# Nanobody design against the Holliday junction resolvase RecU

Target, RecU from Eubacteriales: MSNKSTGTAFEREFSQMLSDNGFWAHCLSDNRNGQPFDVIAARNGATYVFDCKDCQGDAFLLSRIEENQHNAMTLWSMTGNKQGLFVVRIQETVIIVPHRMLTIMKENGSKQVRYKELLRCGRTFNQWMEHQNKLDKQVTQCR

Starting nanobody, numbered sequentially: EVQLVESGGGLVQAGGSLRLSCVASGIDVEDYMMAWYRQPPGNERDWVATIFLPYTAYADSVKGRFTVSRDNAKNTLYLQMNSLEPEDTATYYCWDDDPRIWGQGTLVTVSS

Backbone model:
């Protein structure tokens, strides 16, 4: 099976971005029943799961969060891990948004999240990476 | 360095009220989705409330009784707890959604 048939270019690109920053990262294989996450990664004793959404316009439609993805991230959050993350590429920017934030927006009646709101409620990849590096340094120094 | 310091806990009679505070440093509470969690004795941590204005959300067990708020100038998150029940007894934590960094928490004990 070719790489073109098993995933999107964005999923592989994001996995590479994580690897370039010292993460062990792996793209999950596509399957006919859908997959719970697109990328799983680990660094410095923490494990992360990501679902990647590549958007053409200036809005991320919340209907793009599929029921199996929502259920999988809900179960993941119950394991003591960081909650699952949605990686939204929109307006040539990669924005990382926690699953719970998107759930809260949907429950409050939102059908979409525009680019400016995504910037406010999430972190760009660089902001997210800076935050992870800061926390990793703090943990390594025993708080 | 990110630090979260909870306070305001104590012993209170059922039906009473308490206000918890969480002072943050190393992050601005305005810029992050902030949450309150609680850990009842011998149990896992449970989500209580989340704030990222204009959005707030509450666990069903506390809706109508608890209110989360923030003061950006003091970089402080609050949890106003009213009509307290013995089942609210727990150590309360604030959090920026990173499970590797928790404060010491503040103990709330609700007596019958």
């Amino acid at each position: 099976m070719s790489n073109k048939s098993t995933g999107t270019a964005f999923e592989r690109e994001f996995s590479q971005m994580l690897s370039d920053n010292g993460f062990w990262a792996h793209c999950l294989s596509d399957n006919r029943n859908g997959q719970p996450f697109d990328v799983i990664a680990a660094r410095n004793g923490a494990t992360y799961v990501f679902d990647c959404k590549d958007c053409q316009g200036d809005a991320f439609l919340l209907s793009r969060i599929e029921e199996n993805q929502h259920n999988a991230m809900t179960l993941w959050s119950m394991t003591g891990n960081k909650q699952g993350l949605f990686v939204v590429r929109i307006q040539e920017t990669v924005i990382i948004v926690p699953h719970r934030m998107l759930t809260i927006m949907k429950e409050n009646g939102s059908k979409q999240v525009r680019y400016k709101e995504l910037l406010r409620c999430g972190r760009t990849f660089n902001q997210w990476m800076e935050h992870q590096n800061k926390l990793d340094k703090q943990v390594t120094q025993c708080r | 360095e990110v630090q979260l310091v909870e306070s305001g806990g104590g012993l209170v009679q059922a039906g009473g009220s308490l206000r918890l505070s969480c002072v943050a440093s190393g992050i601005d509470v305005e810029d992050y989705m902030m949450a309150w969690y609680r850990q009842p004795p011998g149990n896992e941590r449970d989500w209580v409330a989340t704030i990222f204005l204009p959005y707030t959300a509450y666990a069903d067990s506390v809706k109508g009784r608890f209110t989360v708020s923030r003061d950006n100038a003091k970089n402080t998150l609050y949890l106003q707890m009213n009509s307290l029940e013995p089942e609210d007894t727990a150590t309360y934590y604030c959090w920026d959604d990173d499970p590797r960094i928790w404060g010491q928490g503040t103990l709330v004990t609700v007596s019958s």

Every structure and outcome here comes from computational prediction rather than from an assay.

## The CDR2 region

Binder A57 rests against target I104. Is the A57L variant predicted to bind worse than the starting design, which serves as the parent? Yes, far worse, and it is dropped. No reliable pose emerges, so contacts cannot explain the loss, though leucine may be too bulky in this setting.

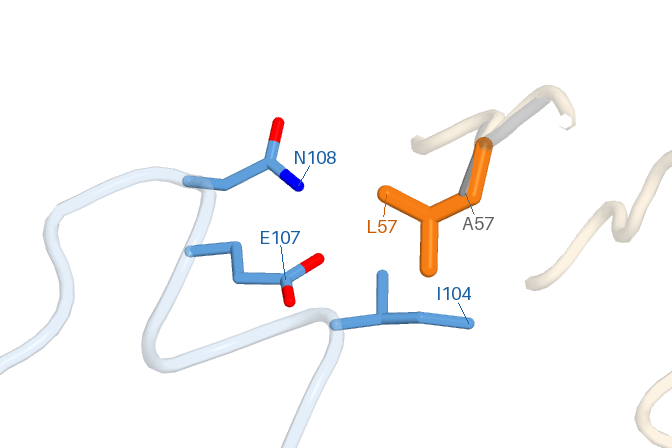
A57L, overlaid on the parent's pose near I104, E107 and N108, with the old side chain gray, the new one orange and target residues blue. In every panel, a dashed line is a polar contact in that particular model; the text goes by what most predictions agree on, which may be fewer bonds.

Binder P54 only grazes target R120. Should P54E be considered a predicted downgrade? No, it is a large upgrade and becomes the parent. E54 packs against R120 and adds a salt bridge and backbone hydrogen bonds. The pose shifts: binder D28 and D31 pair with target K134, and D31 hydrogen-bonds to target R123, while the binder's N-terminus leaves target Q138. Proline lacks a backbone NH, so replacing it may matter more than adding charge.

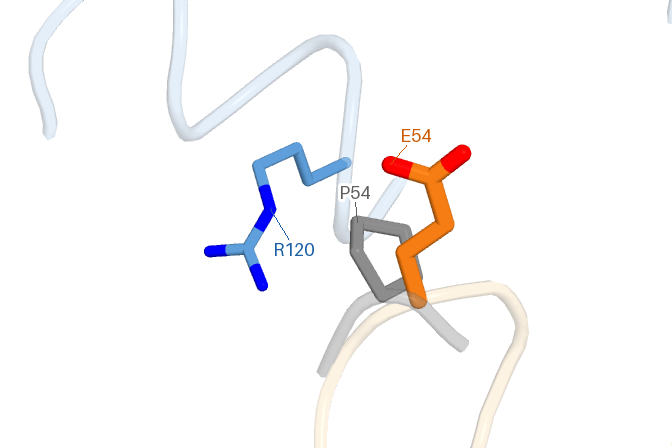
P54E beside target R120, with the old binder overlaid on the new pose.

## CDR1 and the neighboring loops

Binder M33 lies against target P98, R100 and M101. How would M33Q change the interaction? It is predicted to weaken it, so the parent stays. Glutamine gains a hydrogen bond to target Q83 but leaves P98, apparently a poor exchange in this parent.

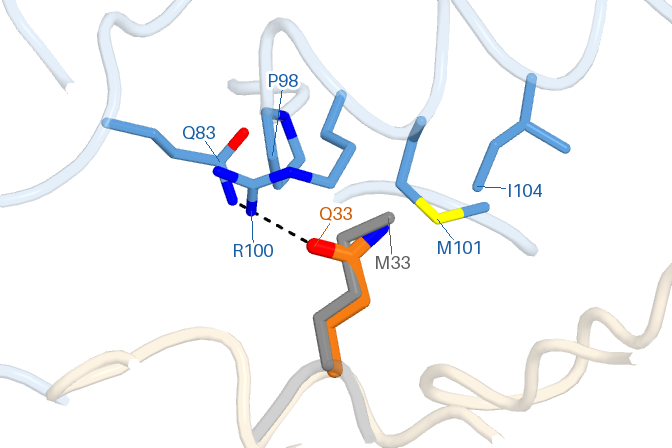
M33Q among target Q83, P98, R100 and M101.

Binder D28 forms a salt bridge with target K134. Is D28E expected to bind worse than the parent? No, they are comparable, and D28 stays. Glutamate makes the same bridge, suggesting that either length of acid will do.

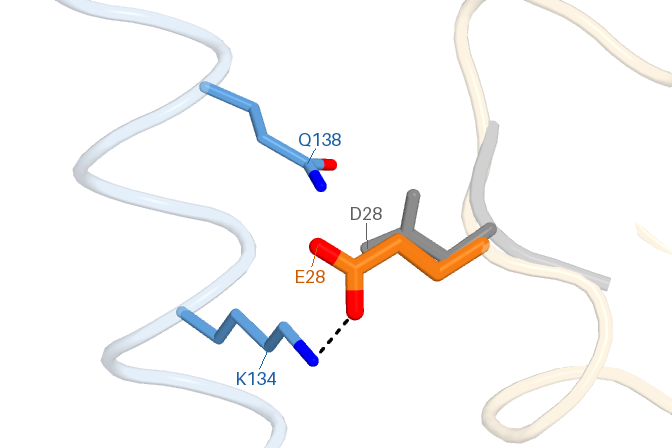
D28E near target K134 and Q138.

M33F again replaces the binder methionine touching target P98, R100 and M101. Is it a predicted downgrade? Yes, and it is discarded. Phenylalanine keeps R100 and M101 but loses P98, and added packing by binder W95 and D97 does not compensate. A rigid ring may follow this surface less well than a flexible chain.

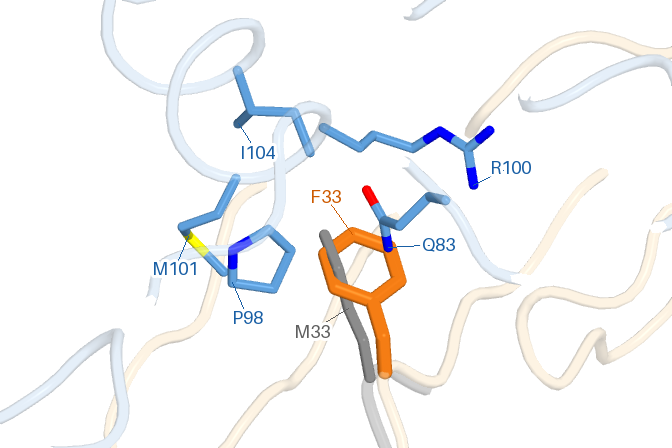
M33F among target P98, R100 and M101.

Binder M33 touches that same trio, E54 holds target R120, Y55 covers target M101, M105 and C121, and P99 has no lasting partner. How would M33E+E54G+Y55M+P99N change the interaction? Predicted binding hardly moves, and the parent is kept. E33 pairs with target R100, M55 covers M101, I104 and M105, and N99 reaches target Q138, while binder D28 loses its salt bridge. Gains and losses may cancel. Even glycine keeps the backbone bonds to R120.

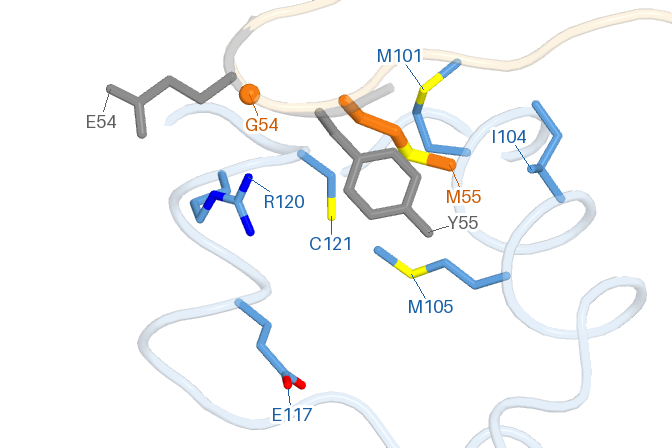
Y55M and E54G near target M101, I104, M105 and R120.

Binder D28 pairs with target K134, F52 and Y55 share the patch around target M101 and C121, and Y58 brushes target N108. Is D28L+F52Y+Y55H+Y58T modelled to bind worse? Yes, and it is set aside. Y52 adds a hydrogen bond to target R123, but L28 cannot form a salt bridge and H55 misses target M105. Either loss could contribute.

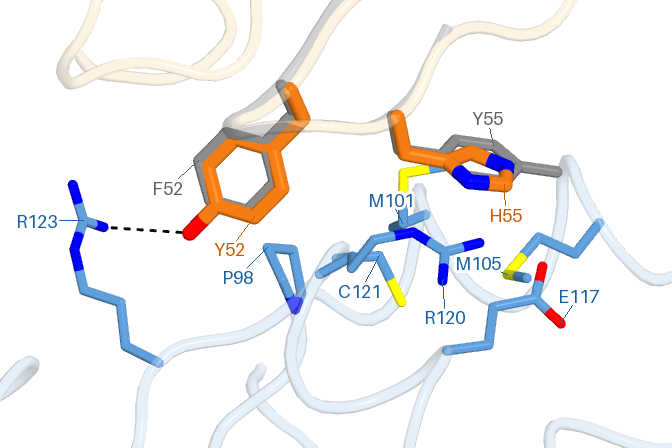
F52Y and Y55H near target M101, M105, C121 and R123.

Binder D31 engages target R123, H131 and K134. Binder Y32 and D98 skim target L135 and K82, respectively, and P99 has no steady contact. Should D31S+Y32I+D98M+P99V count as a predicted downgrade? Yes, a large one, so the parent stands. S31 retains only the backbone bond to R123, and I32 and V99 offer little, though M98 reaches K82 and L135. Losing the K134 bridge may hurt, but no single change can be blamed.

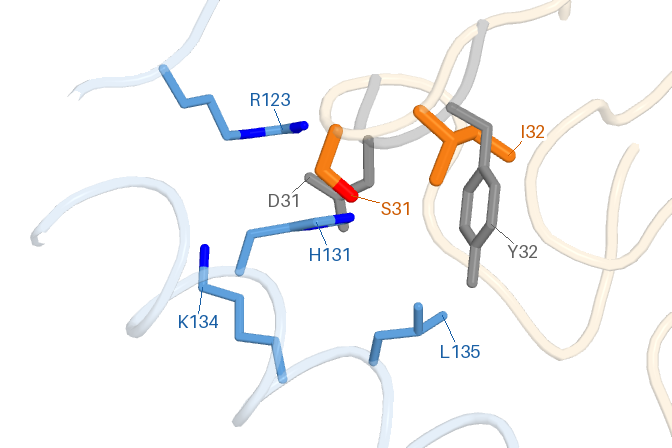
D31S and Y32I near target R123, H131, K134 and L135.

## The target from M101 to K134

Binder L53 sits against target C121 and G122. What would L53E do to the interaction? It is predicted to weaken it greatly and is rejected. Glutamate forms a salt bridge with target R123 but gives up leucine's packing. This spot probably needs nonpolar cover more than a charge pair.

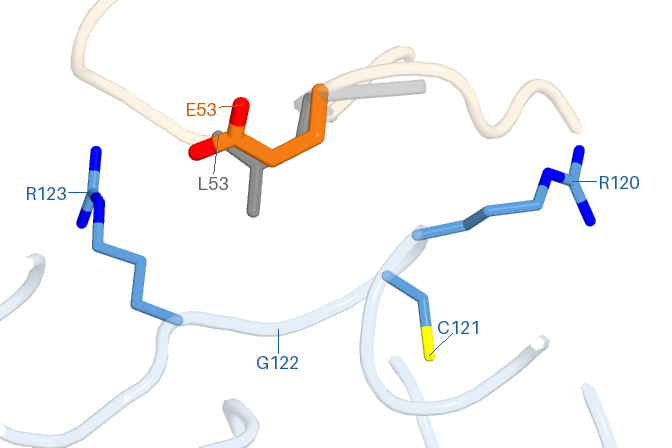
L53E beside target C121, G122 and R123.

Binder E54 holds target R120 through packing, backbone bonds and a salt bridge. Is E54D predicted to bind worse? No, about equally, and E54 remains. Aspartate keeps everything except the salt bridge, which suggests that the bridge contributes little.

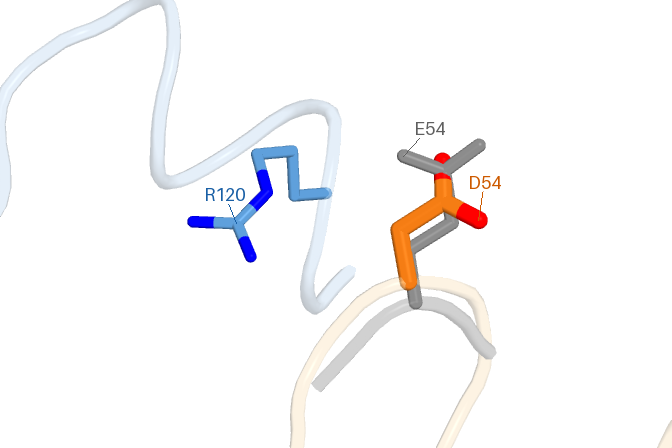
E54D beside target R120.

Binder D31 bonds to target R123, packs against H131 and pairs with K134. Would D31N be a computed downgrade? Yes, and it is not kept. Asparagine preserves the first two contacts, but both this position and binder D28 lose their bridges to K134. Since the shape barely changes, the missing charge is the likely cause in this parent.

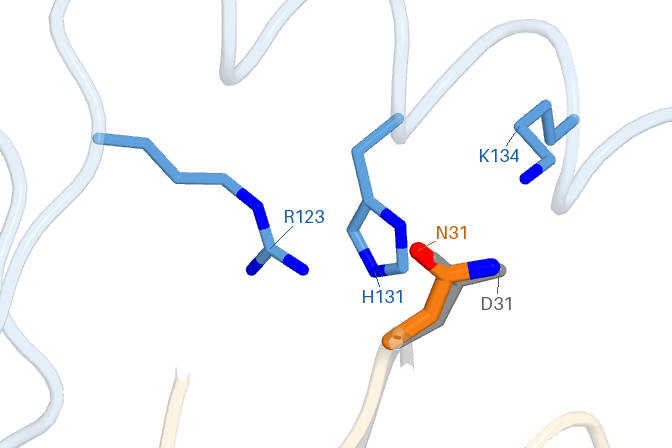
D31N near target R123, H131 and K134.

Binder Y55 spans target M101, M105 and C121. How would Y55L alter the interaction? The prediction is a large weakening, so Y55 stays. Leucine touches only C121. It is nonpolar, but seems too short to cover the two methionines.

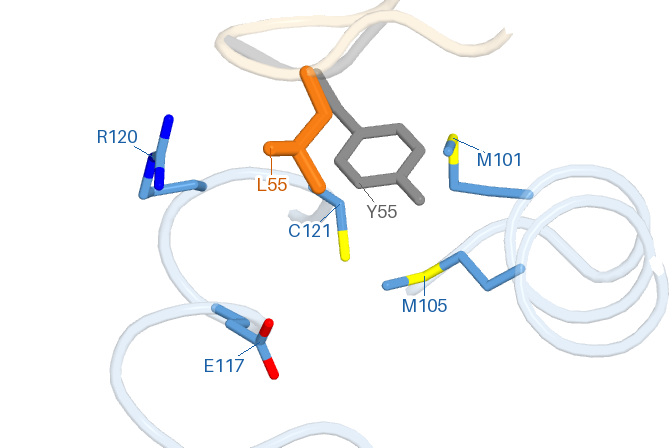
Y55L near target M101, M105 and C121.

## The central patch and the CDR3 edge

Binder M33 contacts target P98, R100 and M101, Y55 spans target M101, M105 and C121, and A57 and Y58 lie loosely by target N108, with A57 also grazing I104. Is M33Q+Y55M+A57L+Y58F expected to bind worse? No, better, and it becomes the parent. Q33 hydrogen-bonds to target Q83, M55 keeps tyrosine's partners and adds R120, L57 covers M101, I104 and M105, and F58 makes a backbone bond to N108.

M33Q and A57L each did harm alone, so context evidently matters. The pose shift after P54E, or a flexible M55 nearby, may make room for leucine, but the trial isolates no one change.

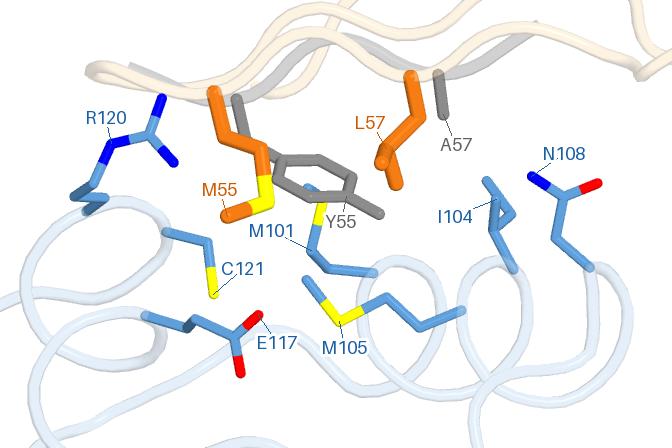
Y55M and A57L near target M101, I104, M105 and R120.

Binder D31 engages target R123, H131 and K134, Q33 bonds to target Q83, E54 holds target R120, and M55 covers the methionine patch. Is D31Q+Q33M+E54Y+M55Y a predicted downgrade? No, essentially a lateral move, and the parent remains. Both K134 bridges vanish and Y54 finds no steady partner. However, Q31 adds a hydrogen bond to R123, M33 regains target P98, and Y55 bonds to target E117, which may offset those losses.

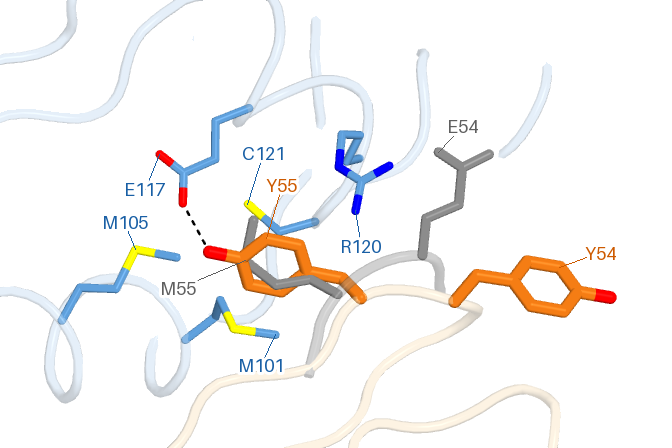
M55Y and E54Y near target M101, M105, E117 and R120.

Binder D28 pairs with target K134, F52 touches target P98, C121 and R123, F58 bonds to target N108, and P99 rests on target S77. How would D28Q+F52Y+F58Y+P99L change the interaction? It is predicted to weaken it and is dropped. Q28 loses K134, Y52 hydrogen-bonds to R123, Y58 keeps its backbone bond, and L99 contacts target L135 instead of S77. As in trial 7, an uncharged residue 28 accompanies Y52, so their effects cannot be separated.

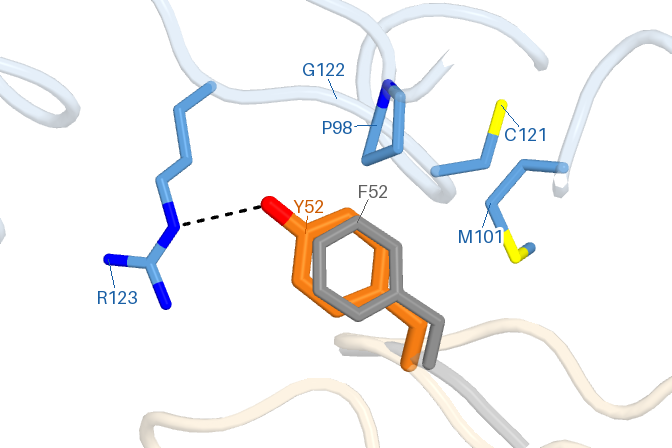
F52Y near target P98, M101, C121 and R123.

The binder's own R100, in CDR3, leans on target M78. Is R100K predicted to bind worse? No, better, and it becomes the parent. Lysine packs against target S77 and hydrogen-bonds to both S77 and the backbone of target N81. The charge is unchanged, so its compact tip probably fits this polar site better than arginine's broad one.

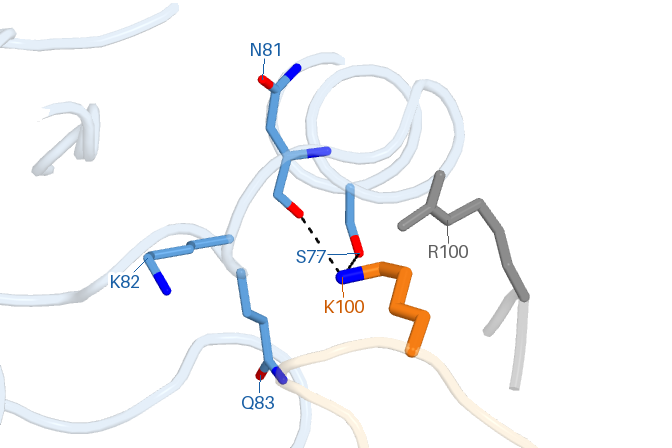
R100K near target S77, N81 and K82, with the old binder overlaid on the new pose.

Binder D31 holds target R123 and K134, F52 and L57 pack on either side of target M101, and D97 bonds to target Q83. Should D31Y+F52V+L57V+D97T be considered a predicted downgrade? Yes, a large one, and it is discarded. With no trustworthy pose, there are no new contacts to interpret. Shrinking two central side chains while removing two acids may simply cost too much.

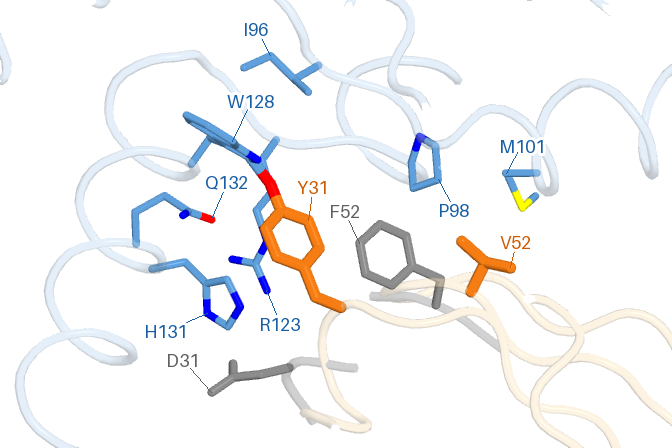
F52V and D31Y near target P98, M101, R123 and H131.

## The whole interface

The best design comes from trial 16 and carries M33Q+P54E+Y55M+A57L+Y58F+R100K. It is predicted to bind far better than the start, with a confidently modelled interface.

Final sequence: EVQLVESGGGLVQAGGSLRLSCVASGIDVEDYQMAWYRQPPGNERDWVATIFLEMTLFADSVKGRFTVSRDNAKNTLYLQMNSLEPEDTATYYCWDDDPKIWGQGTLVTVSS

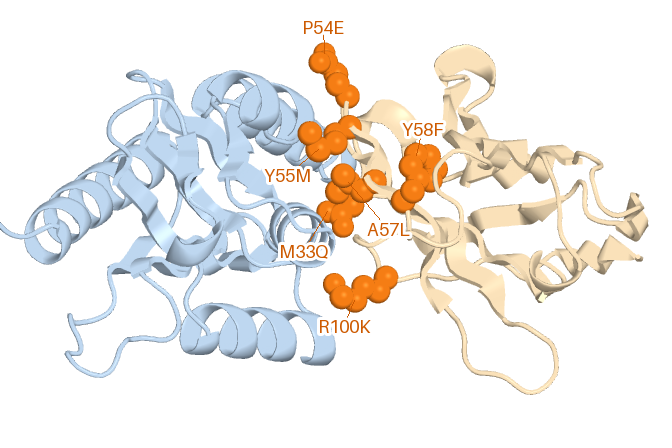
The final complex, with the target pale blue, the binder pale orange and side chains that differ from the start as orange spheres.

The predictions favor broad nonpolar cover of target P98, M101, I104, M105 and C121, supplied by binder F52, L53, M55 and L57. Position 55 needs reach, as from methionine or tyrosine, and leucine at 57 suits only some contexts. Position 54 favors a residue able to make backbone bonds to target R120, with its charge apparently secondary.

Around this core, the predictions favor acids at binder 28 and 31 facing target K134, although other changes can offset their loss, and lysine at binder 100 facing target S77 and N81. Binder D97 and Q33 bond to target Q83, though glutamine at 33 helps only as part of a combination, if at all. The predictions argue against glutamate at 53, proline at 54, leucine at 55 and phenylalanine at 33, and against giving up nonpolar packing just to gain a polar contact.